The binder covered a patch of a transcriptional regulator from Pseudomonadota made up of a pair of strands, the loop joining them, and neighboring stretches of helix and loop. The starting design, a 65-residue minibinder, laid two helices across this surface. All structures and binding outcomes here were predicted by computer, and none was measured.

Target sequence: MRSRHSVTDPNADTGINRAGHPSEFSKSESTTPQLFDERNRSVAWLIRSVFRLYTAQLQHLVTREGVTIGHWYYLRVLAEQDGLVQRELSKRVGIAATTAVPALDDMERHGLVLRQRDPKDRRRICVFLTVKGRRLLDEILPSVIALLEQSTSGVSSKDMKTFFKVLNLITENLKEYSSDIVDID

Starting binder: MREERLKEFEELARSFVESALHAYRSYRKQGFSPEEAKKRVAKQGPGSFKFLVDMFEEILKEEEE

The two are predicted to dock like this:
């Protein structure tokens, strides 16, 4: 007899919890969403892991063009909205303040940005992307896009749309928590 | 004094125009249509235009003093 050496798992398609067991109604069961994966890693842990991997690979890509990942983030934000006040720009980039401060000085020194005092409030400094800064962004961008495509390989358009929606909701929930927390550099 | 401020304004305006033109050319090289490239460049520029207008208004205030 030519046997199929494997038996199809008869429970693979039944993903439904059956009501009626006392343990299923116990107070130990959480009403919160599934917060841990099959390896017992939290949502926050997985996000941190992905961020670290992206950061390492982006750093490798941008270093070949003679810039830091901090420079790259400033270029990206300014390319979408030029003329931001320096403090607002640094907040949008969202990297450690100790990295952000020297990056803008270096970028201006290398002609990637220019800074001008706000005519309406001379205590504020506005930052603008130069042609040289734009050119450098355009040289790096194709490699970044390729990284993003490769890292999401095998993810359906539907799953990507859901993933963005979930990330945006988590972001908004975290902002509500931070409204009660003192701003920490 | 005001001549130095006007020269500064002209240099900044030139930089913004050159940056915008480069951005348009870059979008076209990426395969965007003229219409889409124009939209993307226009979306980037409002902060720079506002800054130039504000700067020119300060120059005009100095002229009235």
């Amino acid at each position: 007899m030519r046997s199929r050496h494997s038996v199809t798992d008869p429970n693979a398609d039944t993903g439904i919890n059956r009501a009626g067991h006392p343990s299923e109604f116990s107070k130990s069961e959480s009403t919160t969403p599934q917060l841990f994966d099959e390896r017992n890693r939290s949502v926050a842990w997985l996000i941190r892991s992905v961020f670290r991997l992206y950061t390492a690979q982006l750093q490798h890509l941008v270093t070949r063009e003679g810039v830091t990942i901090g420079h790259w983030y400033y270029l990206r934000v300014l390319a979408e909205q030029d003329g931001l006040v320096q403090r607002e720009l640094s907040k949008r980039v969202g990297i450690a303040a100790t990295t952000a401060v020297p990056a803008l000085d270096d970028m201006e020194r290398h002609g990637l940005v220019l800074r001008q005092r706000d005519p309406k409030d001379r205590r504020r400094i506005c930052v603008f992307l130069t042609v040289k800064g734009r050119r450098l962004l355009d040289e790096i961008l194709p490699s970044v896009i390729a990284l993003l495509e490769q890292s999401t390989s095998g993810v359906s358009s539907k799953d990507m749309k859901t993933f963005f929606k979930v990330l945006n909701l988590i972001t908004e929930n975290l902002k509500e928590y931070s409204s009660d927390i003192v701003d920490i550099d | 004094m005001r001549e130095e401020r006007l020269k500064e304004f002209e240099e900044l305006a030139r930089s913004f125009v050159e940056s915008a033109l480069h951005a348009y050319r870059s979008y076209r090289k990426q395969g965007f249509s003229p219409e889409e490239a124009k939209k993307r460049v226009a979306k980037q520029g409002p902060g720079s235009f506002k800054f130039l207008v504000d700067m020119f208004e300060e120059i005009l205030k100095e002229e009235e003093e």

Each design added one substitution to the incumbent, the best design up to that point, and was compared with it. Residues numbered up to 65 below belong to the binder, and all higher numbers belong to the target.

M55Y was expected to leave binding about as it was. In the binder's second helix, M55 only grazed P119 on the target's loop, and tyrosine did the same. The ring found no new partner, and methionine stayed.

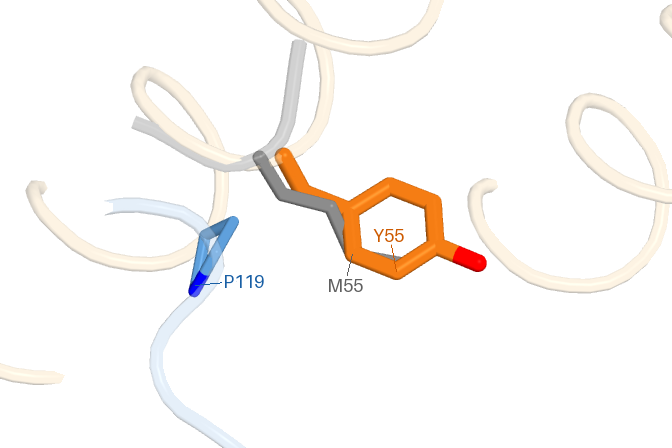
M55Y near target P119, with the old side chain in gray, the new one in orange and target residues in blue. Each close-up shows one of several predicted models, with close polar atoms joined by dashes; the text goes by what most predictions agree on, which may be fewer bonds.

The modelled interaction of the F51Q variant was far weaker than the incumbent's. F51, in the second helix, had packed against Q116, R117, P119, C126 and F128, spanning the strands and their loop. With glutamine, the binder could not be placed reliably on the target. This suggested that the broad nonpolar ring was an anchor, and it was retained.

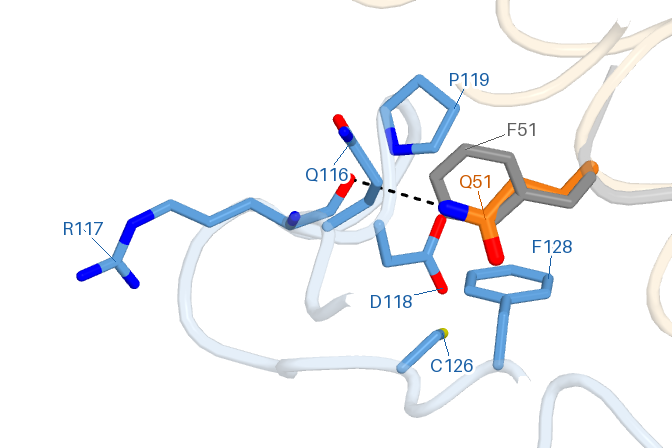
F51Q with target Q116, R117, D118, P119, C126 and F128.

F16I was predicted to enhance affinity and became the incumbent. Both side chains packed against the target's F128 from the first helix. With isoleucine, however, L12 also reached F128, M55 packed on Q116, and S19 hydrogen-bonded to R134. The smaller side chain may have let the surrounding residues settle closer while keeping the contact nonpolar.

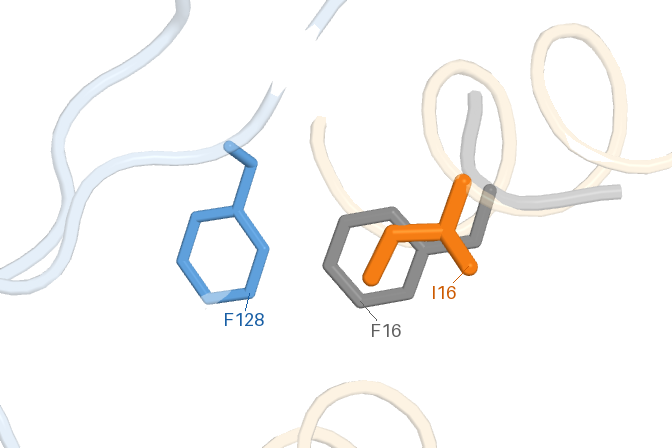
F16I beside target F128.

Introduced into the binder, L12F lowered the computed affinity. L12, a turn away from I16, had rested on Q116 and F128. Phenylalanine kept F128 but traded Q116 for L114, and R5 moved away from the like-charged R122. The ring was perhaps too bulky for this spot against the strands, so leucine was kept.

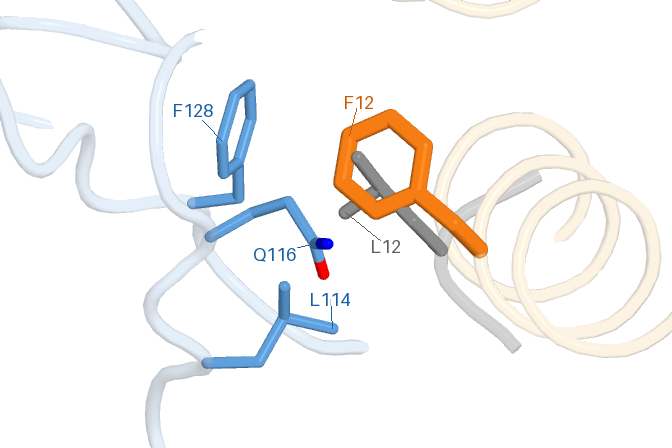
L12F with target L114, Q116 and F128.

With H22Y, predicted binding went up, and the substitution was carried forward. In the first helix, H22 had packed on R134 and R135 and hydrogen-bonded to D138. Tyrosine preserved these contacts and added packing on V131 and D138, while L12 gained L114. The larger ring probably covered the target helix better while still offering the aspartate a hydrogen-bond donor.

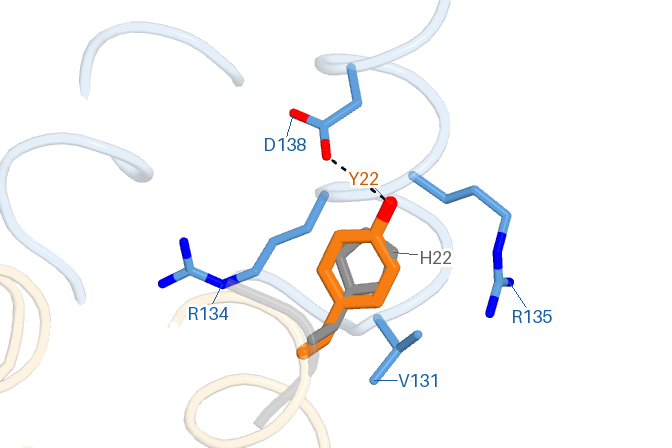
H22Y with target V131, R134, R135 and D138.

D54N was expected to make little difference to binding. D54, in the second helix, packed on K120 and lay near the negative charge of D118. Asparagine kept the packing and removed the like-charge pairing. That repulsion may have been mild, or offset by attraction to the lysine, and aspartate remained.

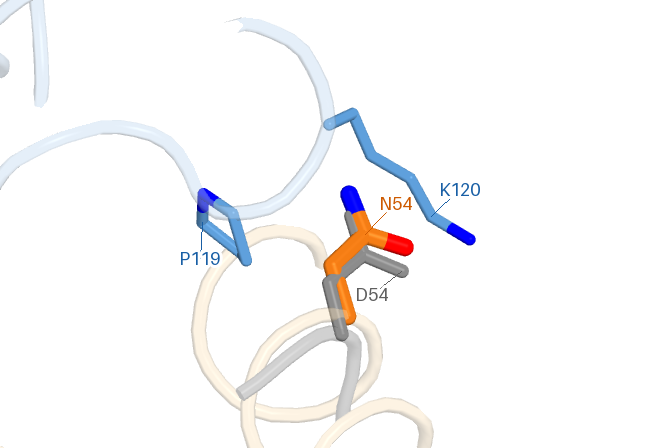
D54N near target P119 and K120.

The M55N variant lost predicted strength against the incumbent and was dropped. By then M55 packed on both Q116 and P119, whereas asparagine reached only P119. The Y22 hydrogen bond to D138 also disappeared, as did the proximity of D54 to D118. A short, polar side chain seemed a poor replacement for methionine's nonpolar surface.

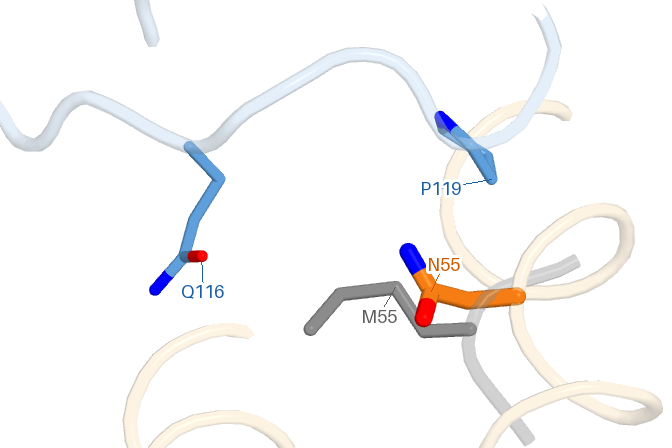
M55N with target Q116 and P119.

Q44E was predicted to reduce affinity. From the second helix, Q44 had packed on A79 and E80, hydrogen-bonded to R134 and the A79 backbone, and shared a backbone-to-backbone hydrogen bond with D82. Glutamate exchanged all this for a salt bridge to R134. Elsewhere, E8 gained packing on Q116 and Y22 lost V131. A negative charge near E80 and D82 probably cost more than the salt bridge returned, and glutamine stayed.

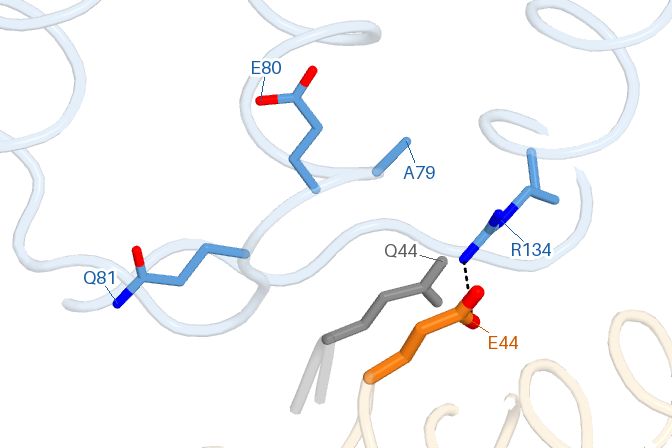
Q44E with target A79, E80, Q81 and R134.

Placed in the binder, P46S improved the computed affinity and gave a new incumbent. Neither residue made a lasting contact with the target, and the only change seen was the loss of the Q44 hydrogen bond to R134, so the contacts did not explain the gain. Removing proline's backbone constraint may have helped the second helix adjust.

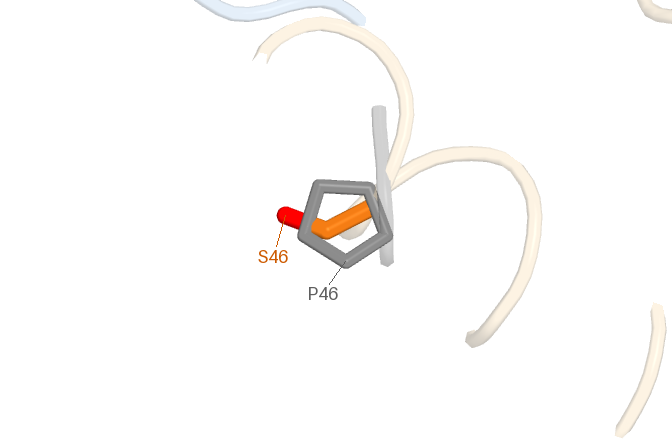
P46S, with no target residue close enough to be drawn.

For Y22A, modelled binding went down. Tyrosine had lain across V131, R134 and R135 and bonded to D138, while alanine merely brushed R134. The packing of L12 on L114 and the contacts of S19 and A23 with R134 were lost too. The large side chain apparently helped seat the whole first helix, and it was kept.

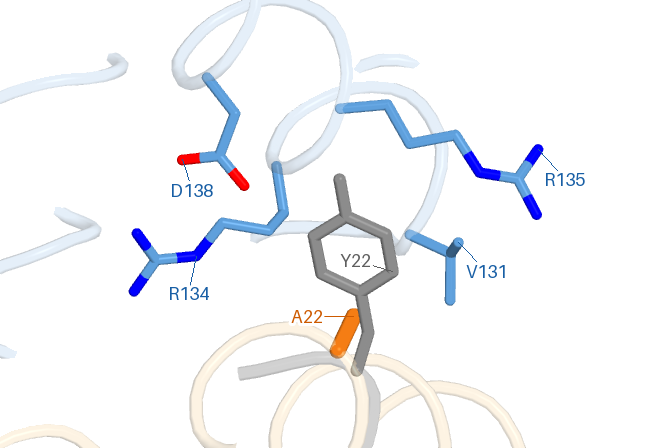
Y22A with target V131, R134, R135 and D138.

I16H was expected to weaken binding severely and was discarded. Isoleucine had packed on F128, but histidine held no stable target contact. L12 lost L114 and S19 lost its bond to R134. E8 switched to a backbone hydrogen bond with Q116, and E11 picked up L114 and Q116, without making up the loss. Since phenylalanine had also packed here, histidine's polarity was a likelier cause than its ring shape.

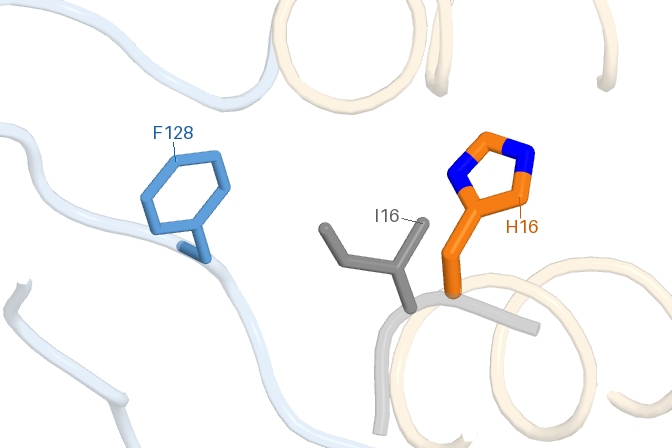
I16H beside target F128.

The E58V variant roughly matched the incumbent's predicted strength and was not adopted. Glutamate and valine both only skimmed P119 from the second helix. Nearby, D54 gained a salt bridge to K120, and K61 moved away from that same lysine. These favorable-looking changes at the edge of the interface brought no clear benefit.

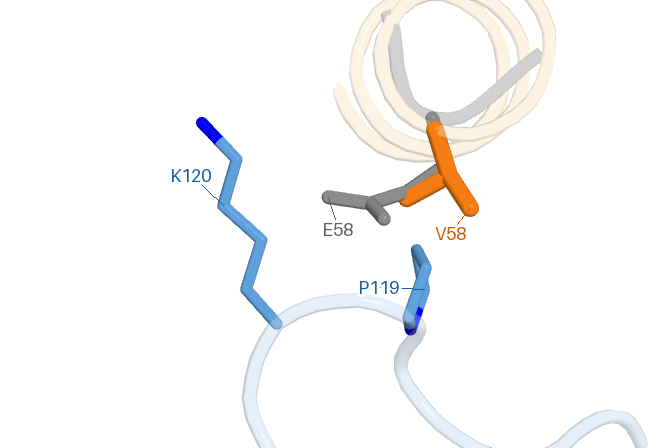
E58V near target P119 and K120.

Y22W was predicted to be about neutral for affinity. Tryptophan lost tyrosine's contact with V131 but still packed on R134 and R135 and hydrogen-bonded to D138. Either large aromatic with a donor group seemed to suit the site, and tyrosine stayed in place.

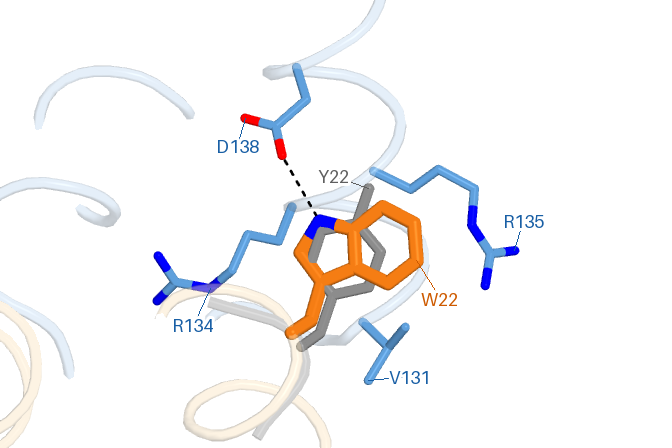
Y22W with target V131, R134, R135 and D138.

Introduced into the binder, Q44F largely conserved the computed affinity. Phenylalanine kept glutamine's packing on E80 and the backbone bond with D82, and added packing on L78, A79, D82 and L129. Across the interface, though, S19 and A23 lost R134, and Y22 lost its bond to D138. Gains for the second helix may have cancelled losses for the first, and Q44 was retained.

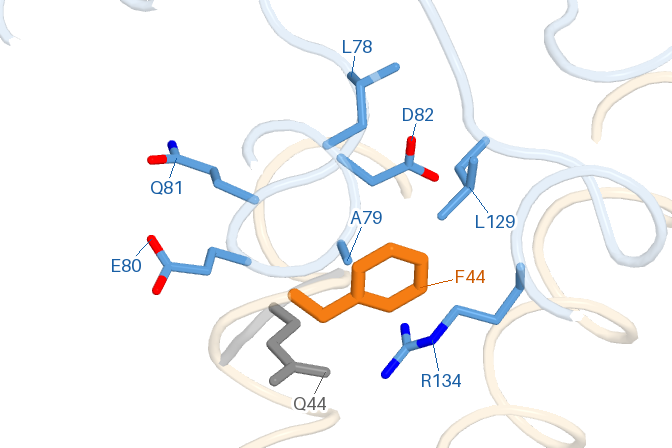
Q44F with target L78, A79, E80, Q81, D82, L129 and R134.

With M55K, predicted binding fell below the incumbent's. Lysine made only glancing contact with Q116 and P119, where methionine had packed. E58 gained packing on P119, E8 switched to a backbone bond with Q116, and K61 moved away from K120. Lysine is about as long as methionine, so this result and those for asparagine and tyrosine pointed to a need for nonpolar bulk more than length. Methionine was kept.

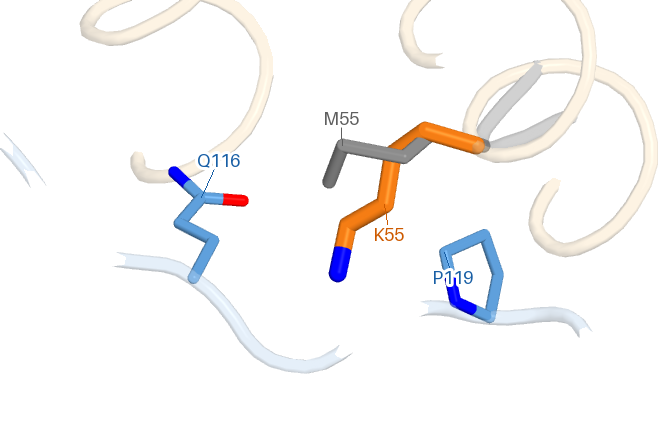
M55K with target Q116 and P119.

L12I was expected to leave binding essentially unchanged, and leucine stayed. Isoleucine held L114 and F128 but lost Q116. M55 also lost Q116 and F51 lost R117 and D118, while Q44 regained its bond to R134 and E58 packed on P119. Because phenylalanine had given up Q116 too and fared worse, size or shape probably mattered more here than that contact.

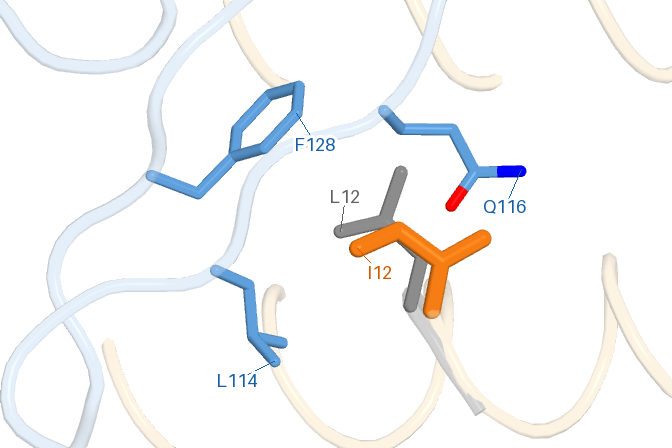
L12I with target L114, Q116 and F128.

The modelled interaction of the G45N variant stayed close to the incumbent's. G45, in the second helix, had no persistent target contact. Asparagine lightly touched D82, while S48 lost its hydrogen bond to that residue. The exchange offered no apparent advantage, and glycine remained.

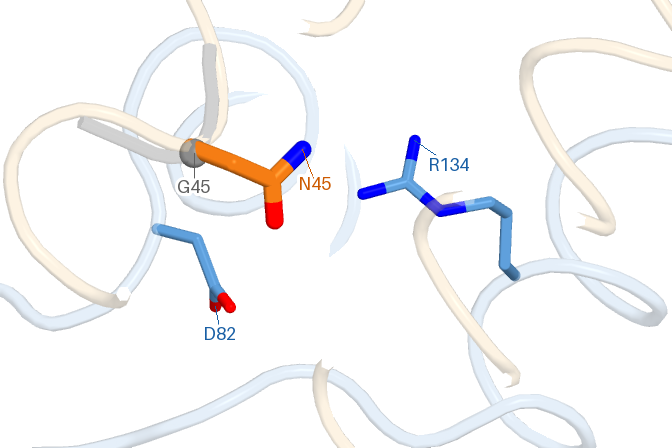
G45N near target D82 and R134.

The best design overall carried F16I, H22Y and P46S. It was predicted to bind far better than the starting design, with a confidently modelled interface.

Final binder: MREERLKEFEELARSIVESALYAYRSYRKQGFSPEEAKKRVAKQGSGSFKFLVDMFEEILKEEEE

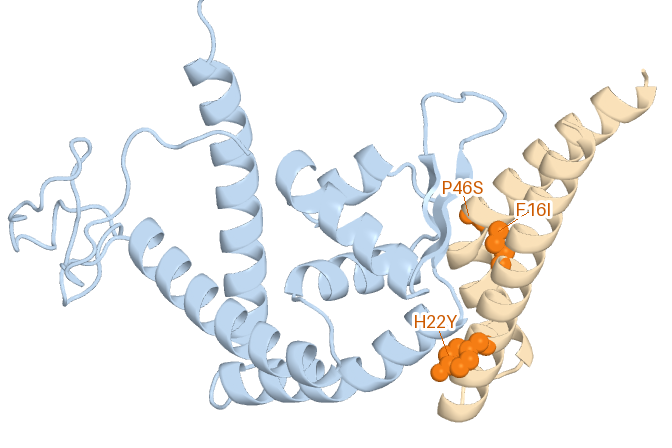
The final complex, with the target in pale blue, the binder in pale orange and the side chains that differ from the start as orange spheres.

The predictions favored a nonpolar core over the target's strands and loop: phenylalanine at binder position 51, isoleucine at 16 against F128, and leucine or isoleucine at 12. At 55, methionine covered Q116 and P119, and tyrosine was tolerated when tried in the starting design. Against the target helix, they favored a large aromatic at 22 that could lie on R134 and R135 and donate a hydrogen bond to D138. Position 44 accepted uncharged glutamine or phenylalanine, and serine was preferred to proline at 46 despite making no steady contact.

The largest predicted losses came from polar residues at 51 and 16. The predictions also argued against phenylalanine at 12, alanine at 22, asparagine or lysine at 55, and a negative charge at 44 near E80 and D82. The substitutions tried at 45, 54 and 58 made little difference.